Client: The target is a flavodoxin-like domain-containing protein from Eubacteriales, possibly just one domain of it.

Target sequence: MINKIGIVYASKTGHCKKIAKAIGKTLNIEPKNIKDNSSLEDMDLLFIVSGIYGGESLPEVLKFAENLDKNNVKKVALITSSTSKKKGQGNLLKILEEKNIQVVDELLSQGSFLIMKFGHPNRQDIKEVDDFAIRIRKELGV

Starting nanobody: QVQLVESGGGLVQAEGSLRLSCLVSGDASLDYIAGWYRQAPGKQREFVARINPDSRTYYADSVRGRFTISKDNSKKTLYLQMGSLQPEDTAVYYCRLLAGSQYWGQGTQVTVSS

Backbone model:
């Protein structure tokens, strides 16, 4: 059986787009902007790459999650960009849990969004998200 | 609120064993994703082991076969049994719970002498 893996992102400043493109290159998967209304059919795993702004998930990310169906997306992994190293996206996790979509893990990636994108995803940040993506993909094979 | 308290760290000789415990207190349970991470001096925190709500376990390659993660839901305690310890395993070990947010313990030091 071939595992279908997708990557979606939401990005106000380009930070999460850069992260999504990095793991997309590593996994050989074209990431899609959450706004593009792409069909998500028979996804075994979906990476959702998004940031926290003012301590909250983006409304478009929450709306996207509300529209997910466990028959179309079986598992989700979150990559959450946060400038304050705060807690993750609690409300997003709750929505996915209520839909019985398995969240397999969430990585908190340090960002500089609120300080004018200061500290762009640097080389260490990119390595961290790549290692996470590779690990989560490997877990599908187990 | 949710608190995680690690215990069981210490100094041990190479090839020795330790069992770490992580007590979850407050308004949470182990019906969430729970795991162990570690951070050696001057290095990034790295994944060690994870146990999901369905009790499936996952391990970093560097510890597979030597470490075993388990949980006891009735005691709200997460465990990491560490065997065949090597100096490279020296680090502060943290437990983590992904329960609506990410909760982290304060860490417990493990030192493996040669």
């Amino acid at each position: 059986m071939i595992n279908k893996i997708g990557i979606v992102y939401a990005s106000k400043t380009g930070h999460c787009k850069k992260i999504a493109k990095a793991i997309g290159k590593t996994l050989n998967i074209e990431p899609k902007n959450i706004k593009d209304n792409s069909s998500l059919e028979d996804m075994d795993l979906l990476f959702i790459v998004s940031g926290i702004y003012g301590g909250e998930s983006l409304p478009e990310v929450l709306k996207f999650a509300e529209n997910l169906d466990k028959n179309n997306v079986k598992k989700v992994a979150l990559i959450t960009s946060s400038t304050s190293k705060k807690k993750g996206q609690g409300n997003l996790l709750k929505i996915l849990e209520e839909k019985n979509i398995q969240v397999v893990d969430e990585l908190l990636s340090q960002g500089s969004f609120l300080i004018m994108k200061f500290g762009h995803p640097n080389r260490q940040d990119i390595k961290e998200v790549d290692d996470f993506a590779i690990r989560i993909r490997k877990e599908l094979g187990v | 609120q949710v608190q995680l308290v690690e215990s069981g760290g210490g100094l041990v000789q190479a090839e020795g064993s330790l069992r770490l415990s992580c007590l979850v207190s407050g308004d949470a349970s182990l019906d969430y994703i729970a795991g162990w991470y570690r951070q050696a001096p001057g290095k990034q925190r790295e994944f060690v082991a994870r146990i999901n709500p369905d009790s499936r376990t996952y391990y970093a390659d560097s510890v597979r076969g030597r470490f075993t993660i388990s949980k006891d839901n009735s005691k709200k305690t997460l465990y990491l049994q560490m065997g065949s310890l090597q100096p490279e395993d020296t680090a502060v070990y943290y437990c983590r719970l992904l329960a609506g947010s990410q909760y982290w313990g304060q860490g417990t030091q493990v030192t493996v002498s040669s």

Consultant: None of these binders has been made or assayed, so every structure and binding effect here is a prediction.

Client: Numbering each chain sequentially, what happens with lysine in place of the binder's Arg96, tyrosine in place of Leu98 and isoleucine in place of Tyr103, all in CDR3?

Consultant: That mutant is expected to be a much weaker binder than the start. Originally, Arg96 forms a salt bridge with the target's Asp105 and a hydrogen bond to the Glu106 backbone. Leu98 rests against both residues, while Tyr103 makes no lasting contact. The mutant has no reliable placement on the target, and the mutations cannot be blamed individually.

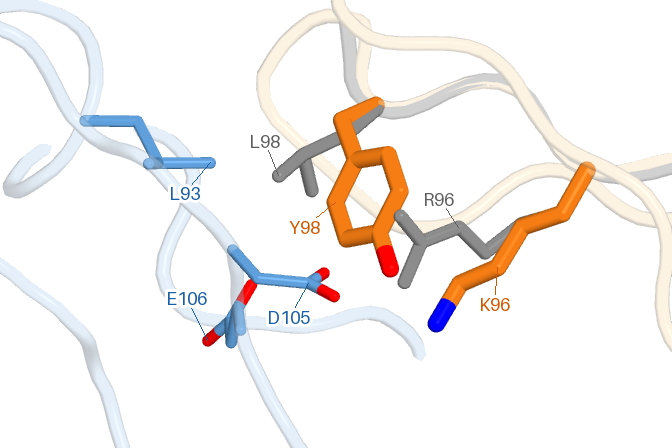
Tyrosine at 98 and lysine at 96, overlaid on the earlier pose near target Leu93, Asp105 and Glu106, with old side chains gray, new ones orange and target residues blue. The close-ups each come from a single predicted structure, whose polar contacts are dashed; a bond that most other predictions lack is treated as absent in the text.

Client: What about leucine in place of Gly100 in CDR3?

Consultant: A much weaker binder is expected. Gly100 shares a backbone hydrogen bond with the target's Gly90, and with leucine the prediction finds no dependable arrangement. The branched side chain may fit poorly beside that helix, though this doesn't rule out every large residue.

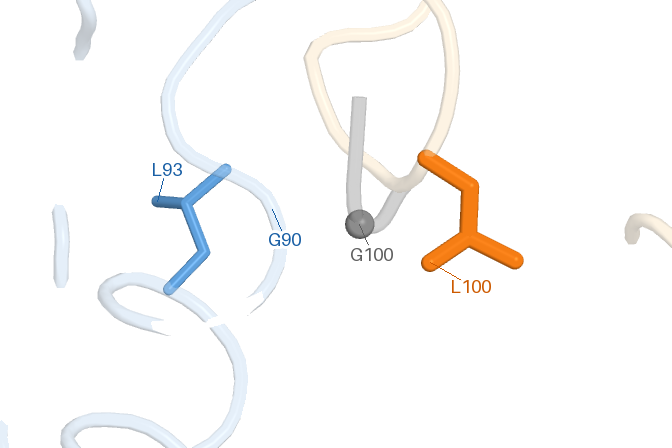
Leucine replacing Gly100, overlaid on the earlier pose beside target Gly90 and Leu93.

Client: And serine in place of Arg56 in CDR2?

Consultant: It is expected to be a weaker binder. Arg56 hydrogen-bonds to the backbone of the target's Val142, although it also lies near the similarly charged Lys75. The serine mutant's position is uncertain. Perhaps the long side chain's reach is worth more than relief from that repulsion.

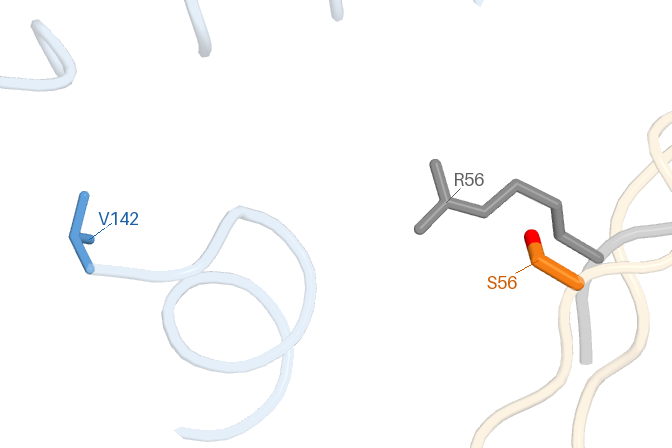
Serine replacing Arg56, with target Val142.

Client: Suppose serine in place of Arg56 comes with glycine in place of both Ala28 and Ser101?

Consultant: Again we expect a weaker binder, so the starting sequence stays. Ala28 in CDR1 has no persistent contact, and Ser101 only brushes the target's Lys87 and Gly88. No clear complex emerges. Serine at 56 is unfavorable alone, and the glycines evidently don't rescue it.

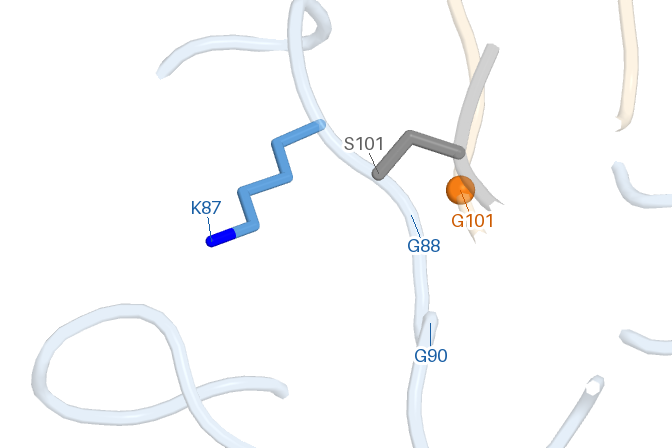
Glycine replacing Ser101, near target Lys87, Gly88 and Gly90.

Client: How does proline in place of Arg50 fare, with asparagine in place of Ser101?

Consultant: The pair is expected to make a weaker binder. Arg50 in CDR2 forms salt bridges with the target's Asp105 and Glu139 and hydrogen-bonds to the Val104 backbone, despite the positive Arg135 nearby. The mutant's contacts can't be trusted. Proline has neither a charge nor a hydrogen-bond donor, making it the likelier cause, but it isn't tried alone.

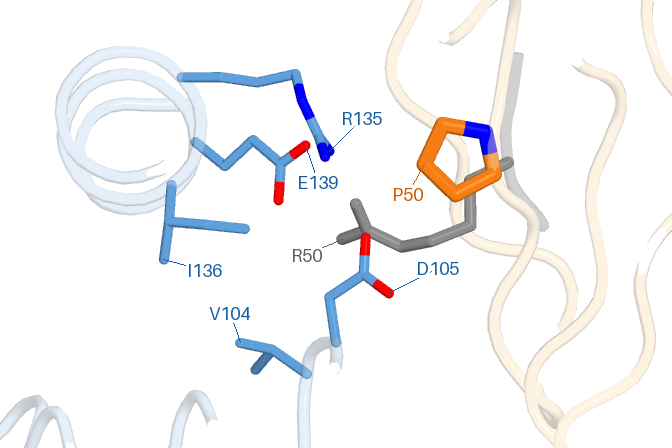
Proline replacing Arg50, overlaid on the earlier pose near target Val104, Asp105, Arg135 and Glu139.

Client: What does valine in place of Ser101 do?

Consultant: It is expected to be about as strong a binder as the start, and isn't carried forward. The faint contact with the target's Lys87 and Gly88 disappears, as does the backbone hydrogen bond between the binder's Gly100 and the target's Gly90. Apparently neither contributes much.

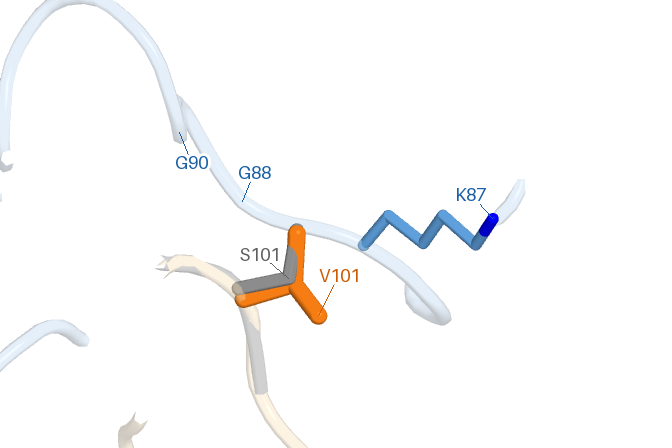
Valine replacing Ser101, near target Lys87, Gly88 and Gly90.

Client: And aspartate in place of Asn52 in CDR2?

Consultant: Expect a weaker binder. Asn52 only grazes the target's Gln102 and Val104, and the aspartate mutant doesn't settle into a trustworthy position. Such light contacts explain little, though a charge right beside the hydrophobic valine could be costly.

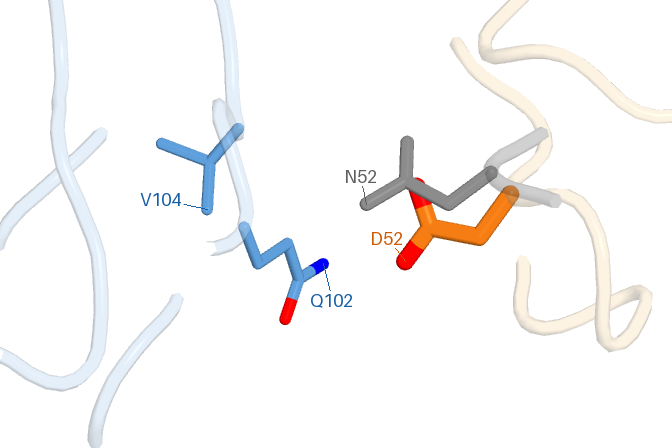
Aspartate replacing Asn52, with target Gln102 and Val104.

Client: What about tyrosine in place of Leu98 by itself?

Consultant: This mutant is expected to be a much weaker binder. Leucine lies against the target's Asp105 and Glu106, whereas tyrosine leaves no credible docking. Its long, hydroxyl-tipped ring may be hard to accommodate. This mutation could be enough to account for the first mutant's result.

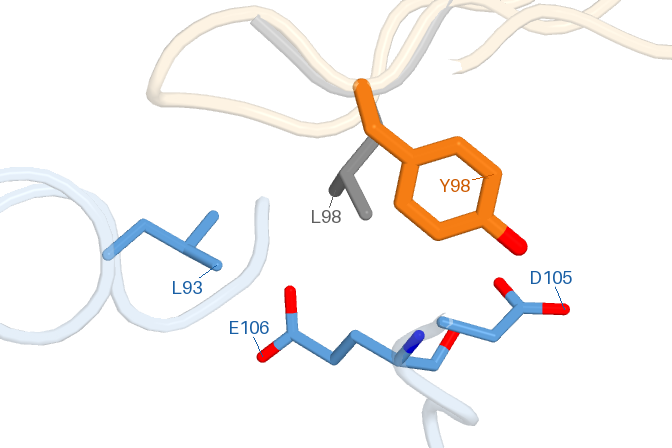
Tyrosine replacing Leu98, overlaid on the earlier pose near target Leu93, Asp105 and Glu106.

Client: And asparagine in place of Tyr58 in CDR2?

Consultant: A weaker binder is the expectation. Tyr58 leans on the target's Glu139, and with asparagine the complex is poorly defined. A small amide probably can't replace the broad surface that a ring lays against glutamate's carbon chain.

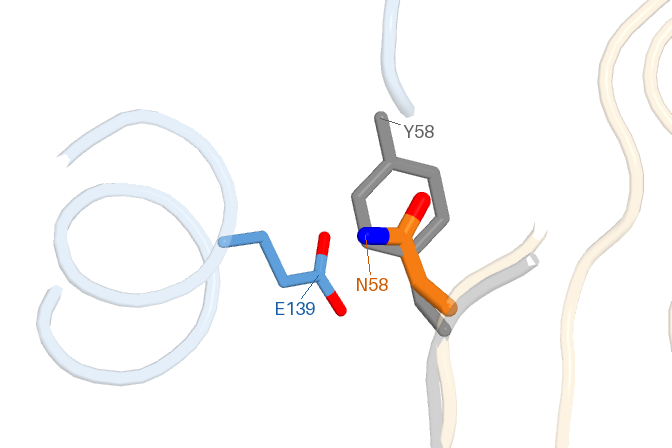
Asparagine replacing Tyr58, with target Glu139.

Client: How about lysine in place of Arg96, glutamine in place of Ser101 and glycine in place of Tyr103?

Consultant: Together they are expected to give a weaker binder, leaving the start as the best design so far. Of these positions, only 96 makes substantial contacts, with the target's Asp105 and Glu106, and the mutant has no dependable placement. Lysine keeps the charge but lacks arginine's flat, forked group of hydrogen-bond donors. That may matter, though the other mutations could contribute.

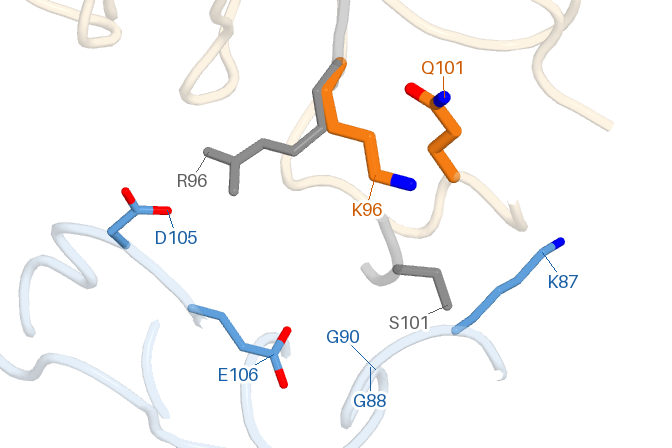
Lysine at 96 and glutamine at 101, overlaid on the earlier pose near target Lys87, Gly88, Asp105 and Glu106.

Client: What of valine in place of Ile33, lysine in place of Arg50 and tyrosine in place of Gly100?

Consultant: This mutant is expected to be a much stronger binder, and it becomes the best design so far. Tyr100 trades glycine's backbone bond for packing along the target's helix at Leu93, Lys94 and Glu97, plus a hydrogen bond to Glu97. A flat ring with a polar tip plausibly suits this mixed surface in a way leucine doesn't.

Lys50 keeps arginine's contacts with the target's Val104, Asp105 and Glu139. Val33 in CDR1 only skims Val103 and Val104, where isoleucine pressed on Val104, and the binder's Arg56 loses its bond to Val142. Tyrosine brings the most visible gain, but this mutant can't apportion the credit.

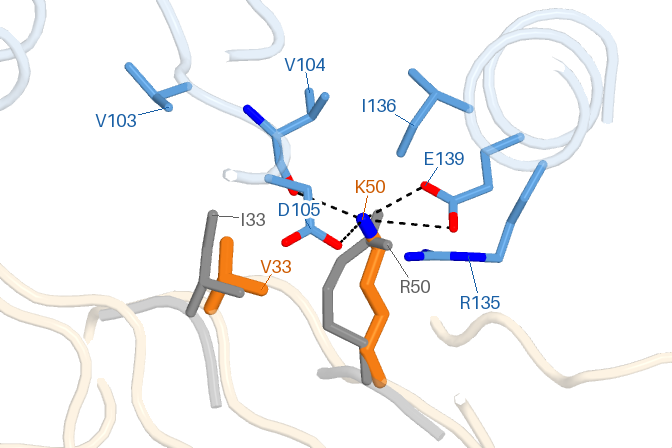
Lysine at 50 and valine at 33, near target Val103, Val104, Asp105, Arg135 and Glu139.

Client: On that design, what does lysine in place of Tyr32 in CDR1 do?

Consultant: It is expected to make a stronger binder and is carried forward. Tyrosine hardly reaches the target's Glu97, while lysine forms a salt bridge with it. A flexible, positive side chain seems well matched to this acidic spot on the helix.

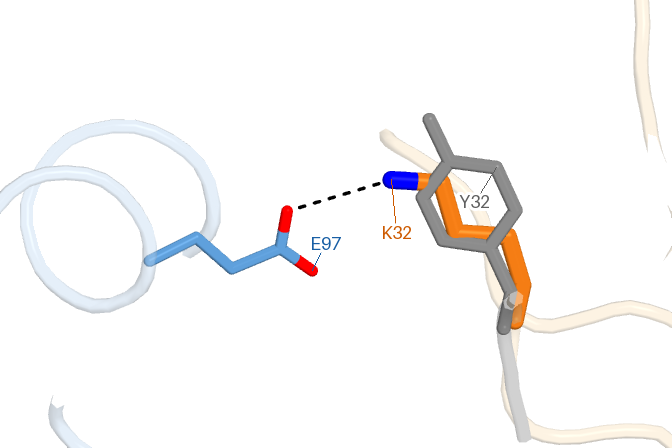
Lysine replacing Tyr32, with target Glu97.

Client: And aspartate in place of Arg96?

Consultant: Here a much weaker binder is expected. Arginine pairs with the target's Asp105 and donates a hydrogen bond to the Glu106 backbone, and the mutant has no convincing position. Aspartate can do neither job, and would probably be repelled by those acidic residues.

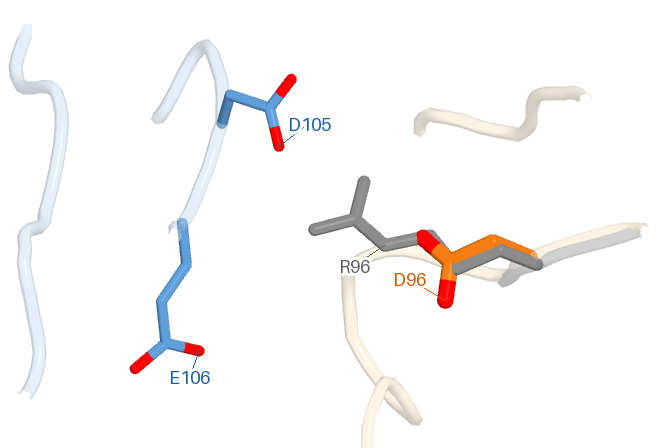
Aspartate replacing Arg96, overlaid on the earlier pose near target Asp105 and Glu106.

Client: What about asparagine in place of Lys32?

Consultant: The mutant is expected to be a weaker binder, so lysine stays. The salt bridge to the target's Glu97 goes, and the shorter, neutral asparagine finds no regular partner. Considered alongside tyrosine, this suggests the position rewards a positive charge with some reach.

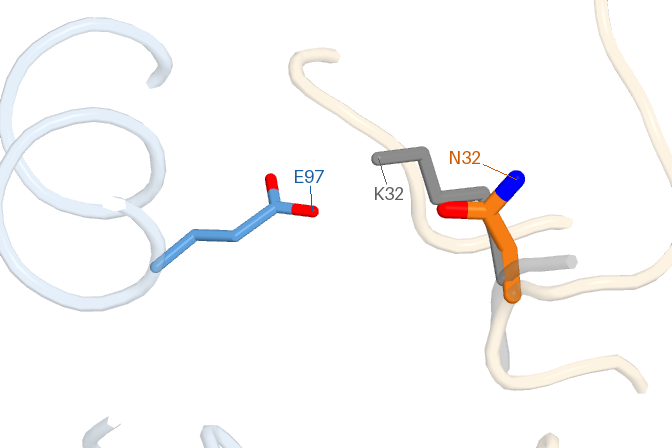
Asparagine replacing Lys32, with target Glu97.

Client: Suppose we put phenylalanine in place of both Tyr58 and Leu98, and threonine in place of Tyr100?

Consultant: We expect a weaker binder than the best design so far. Phe58 stays against the target's Glu139 but misses Val142, which Tyr58 now also touches. Phe98 adds Leu93 and Val103 to leucine's contacts. Thr100 merely brushes Gly90, Leu93 and Glu97, giving up tyrosine's packing and hydrogen bond.

The whole binder also shifts. Its Arg45 and Arg56 gain hydrogen bonds to the target's backbone, and Lys50 gains packing on Glu139 but loses its bond to Val104. The salt bridges from Lys32 to the target's Glu97 and from Asp61 to its Lys138 break. The new contacts apparently don't cover the losses, and no single mutation can be blamed.

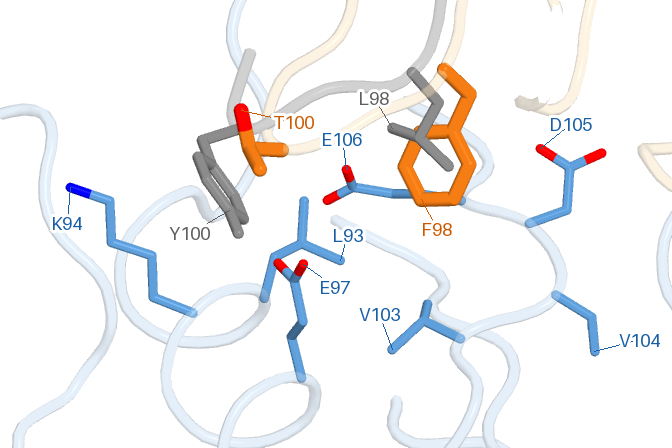
Phenylalanine at 98 and threonine at 100, near target Leu93, Glu97, Val103, Asp105 and Glu106.

Client: And arginine back in place of Lys50?

Consultant: That is expected to be a much weaker binder. Lys50 links the target's Val104, Asp105 and Glu139, but with arginine the binder moves and position 50 holds no consistent contact. Arginine makes those same links in the starting design, so the preference for lysine may depend on the mutations made since. The contacts don't reveal why.

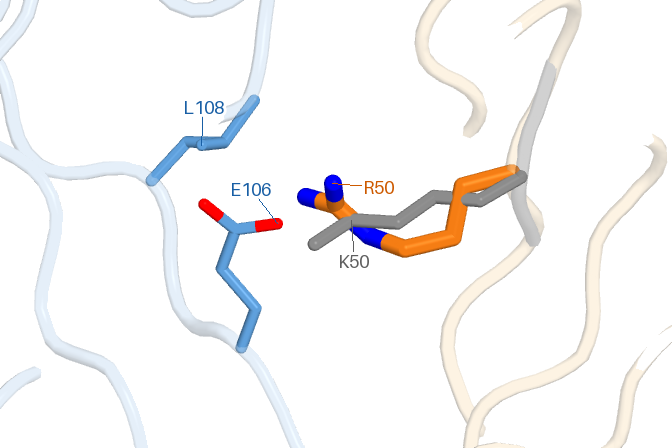
Arginine replacing Lys50, with the old binder overlaid on the new pose, near target Glu106 and Leu108.

Client: What happens with leucine in place of Asn52 and glutamate in place of Asp54, both in CDR2?

Consultant: A stronger binder is expected, and this becomes the best design so far. Leu52 grazes the target's Gln102 and Val104, much as asparagine does. Asp54 has no stable contact, but glutamate, a carbon longer, hydrogen-bonds to the target's Gln102. The extra reach may help, as may a nonpolar side chain beside Val104, but their effects aren't separated.

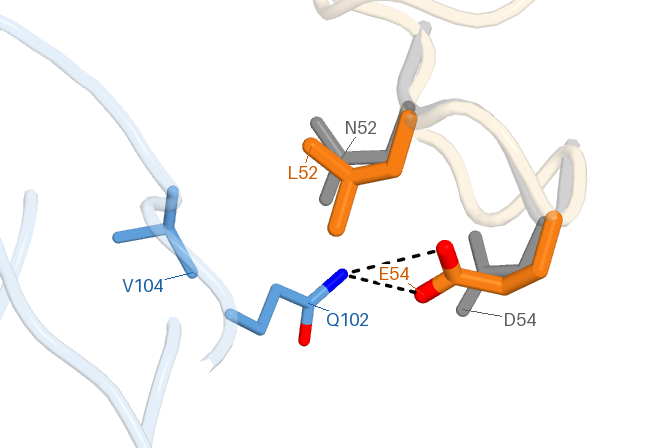
Leucine at 52 and glutamate at 54, with target Gln102 and Val104.

Client: And arginine in place of Tyr58?

Consultant: It is expected to be a much weaker binder, so tyrosine stays. Tyr58 rests on the target's Glu139 and Val142. Arginine keeps the packing on Glu139 and hydrogen-bonds to both backbones, but no longer packs against Val142. These contacts don't readily explain so large a drop. Losing the ring may be costly, as may adding positive charge near the binder's Lys50 and Arg56.

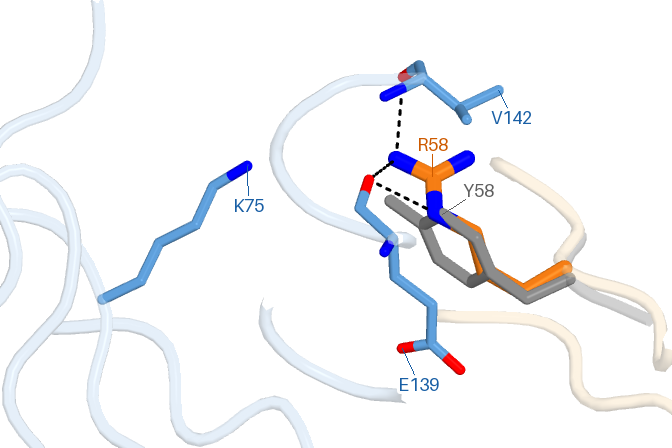
Arginine replacing Tyr58, near target Lys75, Glu139 and Val142.

Client: Which design comes out best overall?

Consultant: The one carrying Lys32, Val33, Lys50, Leu52, Glu54 and Tyr100. It is expected to be a much stronger binder than the start, with a well-defined predicted interface.

Final sequence: QVQLVESGGGLVQAEGSLRLSCLVSGDASLDKVAGWYRQAPGKQREFVAKILPESRTYYADSVRGRFTISKDNSKKTLYLQMGSLQPEDTAVYYCRLLAYSQYWGQGTQVTVSS

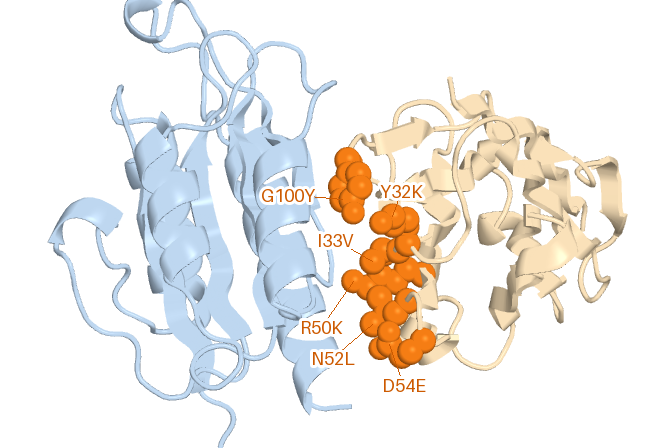
The final complex, with the target pale blue, the binder pale orange and side chains that differ from the start as orange spheres.

Client: So what does this target want from a binder?

Consultant: The predictions favor positive side chains facing its acidic residues: Arg96 at the target's Asp105 and Glu106, Lys50 between Asp105 and Glu139, and Lys32 at Glu97. They also favor Tyr58 against Glu139 and Val142, Leu98 against Asp105 and Glu106, and Arg56 reaching the Val142 backbone. Tyr100 along the Leu93 to Glu97 helix, Val33 and Leu52 by Val104, and Glu54 at the target's Gln102 belong to favored combinations, without individual proof.

Other contacts are never varied. The binder's Gln44, Phe47 and Asp61 meet the target's Gln124, Arg135 and Lys138, respectively, and the binder's own Gln102 meets Glu106 and Leu108. Position 101 seems to contribute little.

The predictions disfavor aspartate at 96 or 52, tyrosine at 98, leucine at 100, serine at 56, asparagine at 32, and asparagine or arginine at 58. They also warn against treating lysine and arginine as interchangeable at 50, or assuming that extra hydrogen bonds make a better design.